# Side-chain preferences of a nanobody against a DNA repair protein

A tryptophan stands out on the largely helical surface of the target, a DNA repair protein, among aliphatic side chains and glutamates. The nanobody studied here is modelled against this site.

Target sequence: MRQRDPNDPDPSSIPMIRENEMIPKEARIDVALEKYLAATPSLQEEISDLSPQEQKQQAQWAFEDEAESRGIEPWELVLELVAESPEELKAMRLEVHQEVAEALGMDLQDYLELNEIDD

Starting nanobody: EVQVVESGGGLVQPGGSLRLSCAASGFNSFFDINFWAWYRQAPGNQHERVAIIGSYGGRDYPDSVKGRFTISRDNAKNTGYLQMNSLKSEDTAVYYCARLVLDLLVSKLTAYWGQGTQVTVSS

The predicted pose of the binder on its target:
Amino acid sequence: MRQRDPNDPDPSSIPMIRENEMIPKEARIDVALEKYLAATPSLQEEISDLSPQEQKQQAQWAFEDEAESRGIEPWELVLELVAESPEELKAMRLEVHQEVAEALGMDLQDYLELNEIDD
Amino acid sequence: EVQVVESGGGLVQPGGSLRLSCAASGFNSFFDINFWAWYRQAPGNQHERVAIIGSYGGRDYPDSVKGRFTISRDNAKNTGYLQMNSLKSEDTAVYYCARLVLDLLVSKLTAYWGQGTQVTVSS
Repeated sequence: MRQRDPNDPDPSSIPMIRENEMIPKEARIDVALEKYLAATPSLQEEISDLSPQEQKQQAQWAFEDEAESRGIEPWELVLELVAESPEELKAMRLEVHQEVAEALGMDLQDYLELNEIDD
Repeated sequence: EVQVVESGGGLVQPGGSLRLSCAASGFNSFFDINFWAWYRQAPGNQHERVAIIGSYGGRDYPDSVKGRFTISRDNAKNTGYLQMNSLKSEDTAVYYCARLVLDLLVSKLTAYWGQGTQVTVSS
């Protein structure tokens, strides 16, 4: 298990959006897209002649199609690709569900039970 | 351009049924969490949420409509529905659908409203 450098920000301790401090979740999305392309070499070859911007767009559309074919949302596929263990995946999903419950004005446990979520 | 359009309102007798539909277009859903919700507003009242459904079919209703109203969604058609049964005169209102979008990158909830559809329950 890799220990965190005490001088690096601990992602789990960094608060949600505050003035002048924000951890962009976009890095997770980019990592997921890179892993997806690595696992789909036929797509990677098909789009290799396109500009980097166009390659990213084509990868995003294919990623969305893959999520749909699995019956999940794109954000769930992002977490499945970037999580390094089943335990980390469960924790990341719970963080998203907590955001959803807050946005809906629901207690987290009521939200999870009503929506039949097992985490 | 994001658009949300309701349909299905009308005049119905007490005890009757109506089905409202809400179609959305122009949404970027790549890394968003999306919900359908229905709100209503009667003259002189504040609006109230009468149904909400999440991505995996989770549903919530206030006591005033629970057991009579059912929200559903068809992801392939990007459409939400509200089935209203056993309608009462108290259900008379303008009904608004909303597409609620949580942007996971900035943790911000945005609501995109339709123009509203009138439901009148009268003998």

All structures and changes in binding are computed predictions, not measurements. Numbering runs sequentially along each chain, without an antibody scheme. Each mutant is compared with its parent, the best design so far.

## 1. F30I+S107Y

Binder Phe30 (CDR1) lies against target Leu33, Gln60, Phe63 and Glu64, while Ser107 (CDR3) hydrogen-bonds to target Glu99. The pair is predicted to be very helpful, and this mutant becomes the parent. In a shifted pose, Ile30 keeps target Gln60 and Glu64, and Tyr107 spreads across target Lys25, Val96 and Glu99. The ring probably covers surface that serine cannot reach, although either mutation could account for the gain.

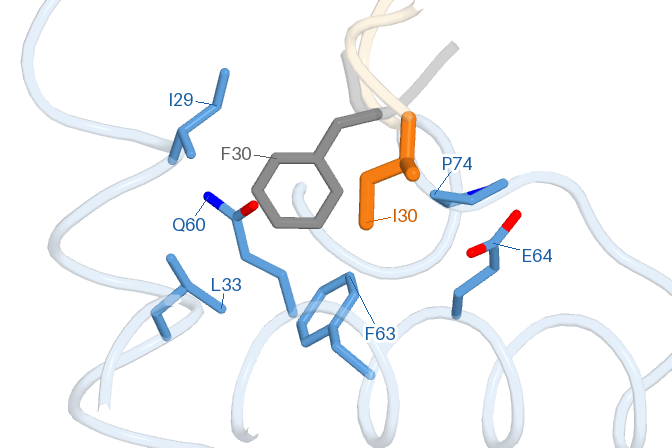
F30I, with the old side chain gray, the new one orange, and target residues including Gln60 and Glu64 blue. Each close-up shows one of several predicted models, with close polar atoms joined by dashes; the discussion ignores those that don't recur across predictions.

## 2. F31N+R59T

Binder Phe31 (CDR1) nestles among target Ile29, Leu33, Gln60, Phe63 and Val78; Arg59 (CDR2) only grazes target Leu114 and Asp118. Together the mutations are predicted to be very harmful. The pose moves, Asn31 finds no lasting partner, and Thr59 stays peripheral. Withdrawing a ring from a mostly hydrophobic patch seems the likelier cause.

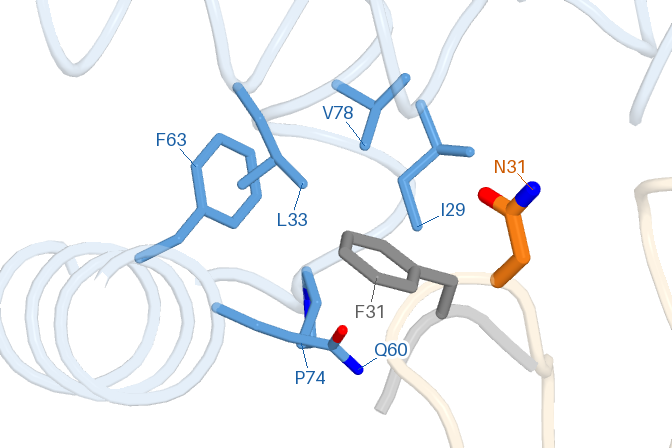
F31N beside target Ile29, Leu33, Phe63 and Val78.

## 3. G54L+L104V

Binder Gly54 (CDR2) brushes target Asn115, and binder Leu104 (CDR3) rests on target Trp75 and Val96. This combination is predicted to be very helpful and is carried forward. Leu54 reaches target Met106, Tyr111, Leu114 and Asn115, and binder Tyr56 gains hydrogen bonds to target Arg93 and Asn115. Val104 makes only glancing contact, which suggests that the benefit comes from leucine filling space left empty by glycine.

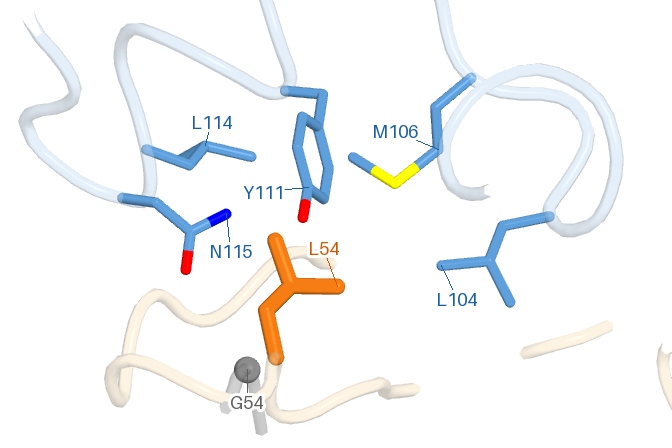
G54L with target Met106, Tyr111, Leu114 and Asn115.

## 4. F31N+Y56G

Binder Phe31 occupies its hydrophobic patch, which now includes target Pro74. Tyr56 (CDR2) lies against target Trp75, His97 and Ile117 and hydrogen-bonds to Glu76, Arg93 and, through its backbone, Asn115. Replacing both rings is predicted to be very harmful. Asn31 retains only target Ile29, and Gly56 scarcely reaches target Asn115. Both losses plausibly contribute.

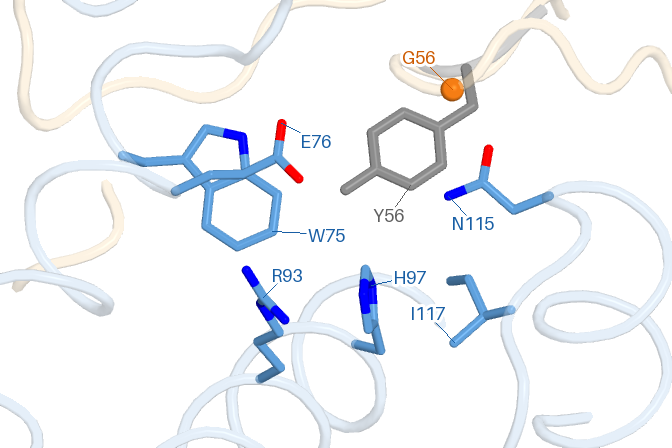
Y56G with target Trp75, Glu76, Arg93 and Asn115.

## 5. R59L+Y107P

Binder Arg59 skims target Leu114, whereas Tyr107 covers target Lys25, Glu95, Val96 and Glu99 and hydrogen-bonds to Glu95. The change is predicted to be very harmful. The binder repositions, Leu59 has no stable contact, and Pro107 touches only the target glutamates. Proline lacks both the aromatic ring and the hydroxyl, and may also distort CDR3.

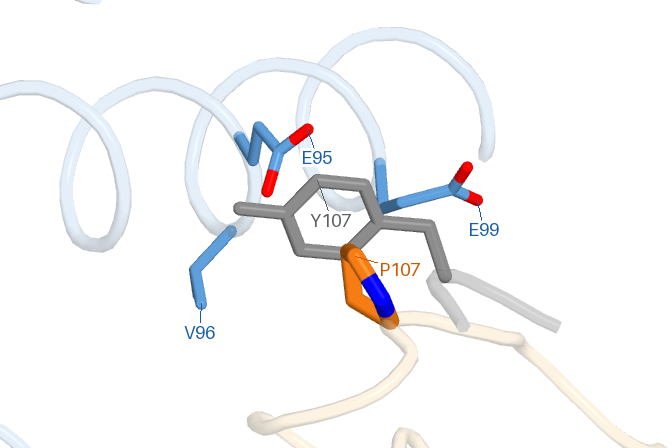
Y107P near target Glu95, Val96 and Glu99, with the old binder laid onto the new pose.

## 6. R59I+Y107N

Binder Arg59 again starts at the edge of target Leu114, and Tyr107 across target Lys25, Glu95, Val96 and Glu99. These mutations are also predicted to be very harmful. Ile59 remains marginal, while Asn107 keeps only target Glu99. With no proline involved, loss of the tyrosine offers a shared explanation, though both mutants also remove Arg59.

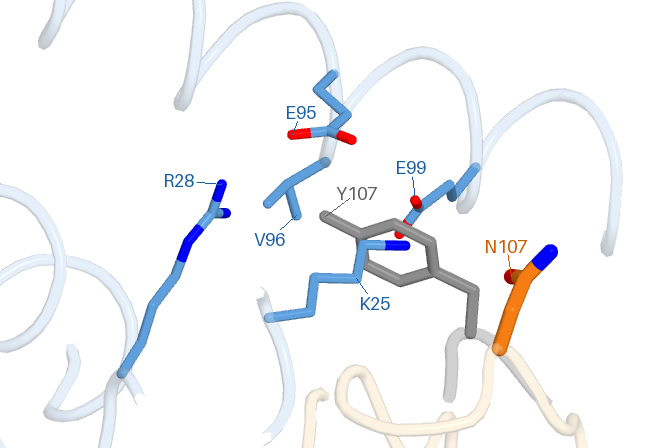
Y107N with target Lys25, Glu95, Val96 and Glu99.

## 7. G57N+D60N

In CDR2, Gly57 lightly touches target Asn115, and Asp60 sits against target Met106 and Leu114. The pair is predicted to be harmful. Asn57 adds no contact, and Asn60 loses target Met106. The loop may prefer glycine's flexibility or aspartate's charge, but the contacts do not settle the cause.

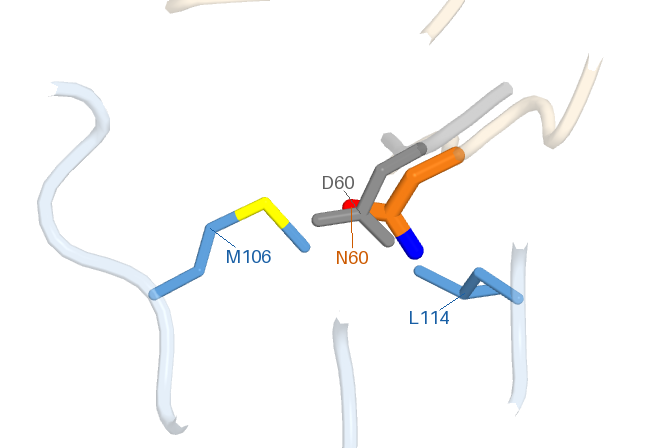
D60N beside target Met106 and Leu114.

## 8. F35L+G58A

Binder Phe35 (CDR1) presses on target Val100 and Leu104, and Gly58 (CDR2) grazes target Leu114 and Asn115. Mutating both is predicted to be very harmful. Leu35 loses target Val100, Ala58 meets target Leu114, and the shifted pose draws binder Phe31 off part of its patch. Either the shorter reach of leucine or the added methyl group could unseat the binder.

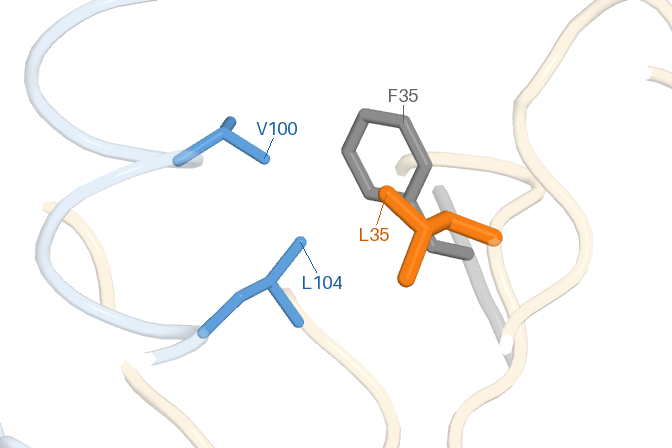
F35L near target Val100 and Leu104, with the old binder superposed on the new pose.

## 9. I33V+Y56W

Binder Ile33 (CDR1) leans on target Trp75, as does Tyr56, whose side chain hydrogen-bonds to target Glu76 and Arg93. Although conservative, the substitutions are predicted to be very harmful. Val33 keeps its partner. Trp56 bonds to target Asn115 but loses Glu76 and Arg93, and binder Leu54 slips off target Met106 and Leu114. The bulkier indole probably cannot stand in for the phenol.

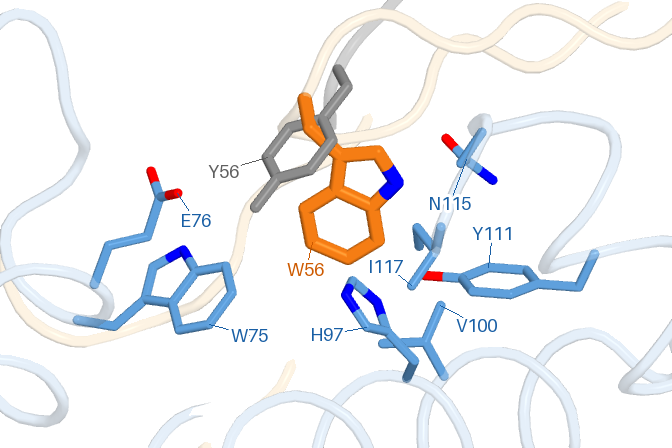
Y56W with target Trp75, Glu76, Tyr111 and Asn115.

## 10. F31N

Binder Phe31 contacts target Ile29, Leu33, Gln60, Phe63, Pro74 and Val78. Alone, its mutation is predicted to be very harmful. Asn31 holds only target Ile29, presumably because a small polar amide cannot fill this largely nonpolar patch. This mutation could by itself explain the results of mutants 2 and 4, leaving the cost of their other mutations unknown.

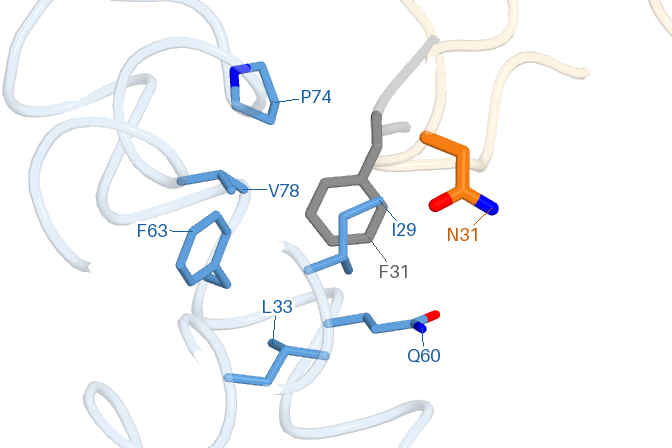
F31N among target Ile29, Leu33, Phe63, Pro74 and Val78.

## 11. L102F

Binder Leu102 (CDR3) touches target Val100. Phenylalanine here is predicted to be helpful and joins the parent. The ring extends to target Glu99 and Ala103, and binder Tyr107 gains a hydrogen bond to target Arg28. Broader coverage of the helix apparently outweighs binder Tyr56 losing target Arg93 and His97.

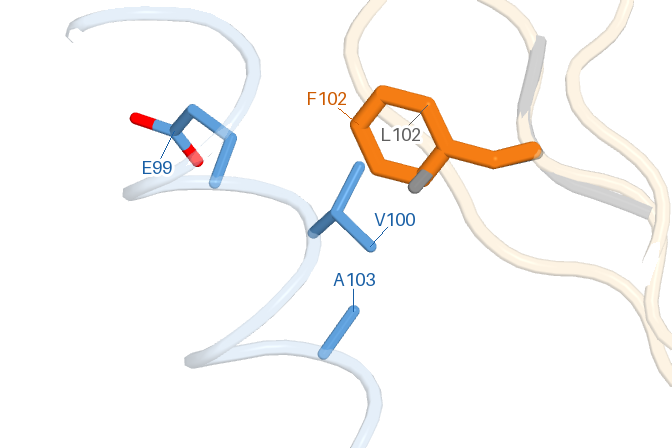
L102F against target Glu99, Val100 and Ala103.

## 12. F31N+Y107S

Binder Phe31 fills the patch around target Ile29, while Tyr107 covers target Lys25, Val96 and Glu99 and bonds to Arg28 and Glu95. The double mutation is predicted to be very harmful. Asn31 hardly reaches the target, and Ser107 hydrogen-bonds to target Lys25 and Glu99. These bonds seem unable to repay the lost packing, although F31N masks the serine's own effect.

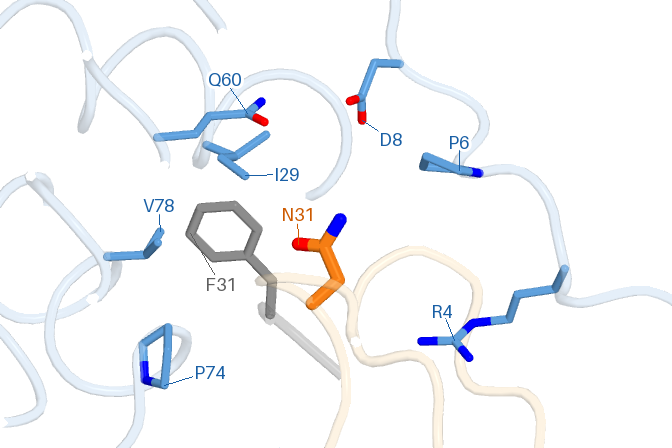
F31N with target Ile29, Gln60, Pro74 and Val78.

## 13. F31I+L105D

Binder Leu105 (CDR3) rests on target Glu26 and Ile29, adjoining the patch held by binder Phe31. Changing both is predicted to be very harmful. In an altered pose, Ile31 keeps only target Ile29, and Asp105 has no persistent contact. Hydrophobicity without sufficient size may be inadequate at position 31, and target Glu26 may repel the aspartate.

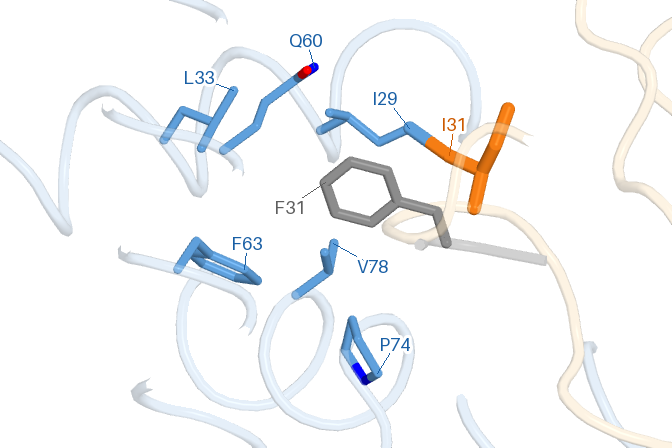
F31I beside target Ile29, Leu33, Phe63 and Val78.

## 14. Y56F+F102M

Binder Tyr56 hydrogen-bonds to target Glu76 and touches Asn115, while Phe102 spans target Glu99, Val100 and Ala103. This pair is predicted to be very harmful. Phe56 stays in contact but has no hydroxyl for the bond, and Met102 loses target Ala103. Either loss could be responsible.

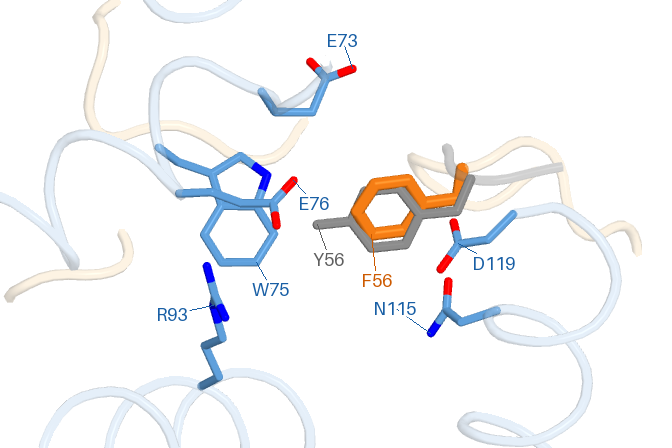
Y56F with target Trp75, Glu76 and Asn115.

## 15. S55D

Binder Ser55 (CDR2) just brushes target Asn115. The mutation is predicted to be harmless, leaving binding about unchanged, and the parent is retained. Asp55 hydrogen-bonds to target Tyr111 and Asn115, but the cost of desolvating a carboxylate may cancel the gain.

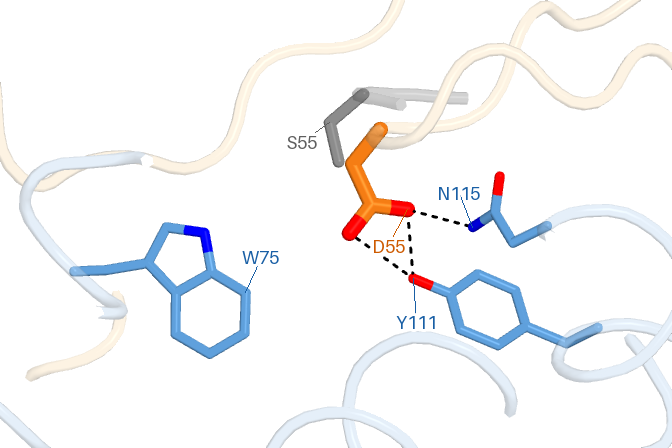
S55D near target Trp75, Tyr111 and Asn115.

## The resulting design and the target's preferences

The best design is mutant 11, which carries F30I+G54L+L102F+L104V+S107Y. It is predicted to be far better than the starting nanobody, and its interface is modelled with confidence.

Final sequence: EVQVVESGGGLVQPGGSLRLSCAASGFNSIFDINFWAWYRQAPGNQHERVAIILSYGGRDYPDSVKGRFTISRDNAKNTGYLQMNSLKSEDTAVYYCARLVFDVLVYKLTAYWGQGTQVTVSS

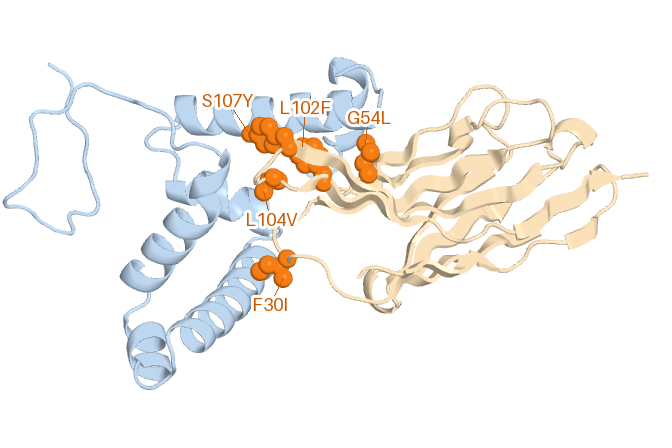
The final complex, with the target pale blue, the binder pale orange, and side chains that differ from the start as orange spheres.

The predictions favor large side chains that cover the target's nonpolar surfaces. Single mutations give the clearest evidence, supporting phenylalanine at binder position 31, against target Ile29, Leu33, Phe63 and Val78, and at position 102, over target Val100 and Ala103.

Paired mutations suggest, less firmly, leucine at binder position 54, beside target Met106 and Tyr111, and tyrosines at 56 and 107, which combine packing with hydrogen bonds to target Glu76 and Glu95 respectively. They also support keeping binder Phe35 and Leu105, whereas smaller aliphatic residues are accommodated at positions 30 and 104.

The predictions disfavor trading the binder's aromatic rings for small or polar residues, and probably also placing a carboxylate near target Glu26. Extra hydrogen bonds alone, as at binder position 55, need not improve predicted binding.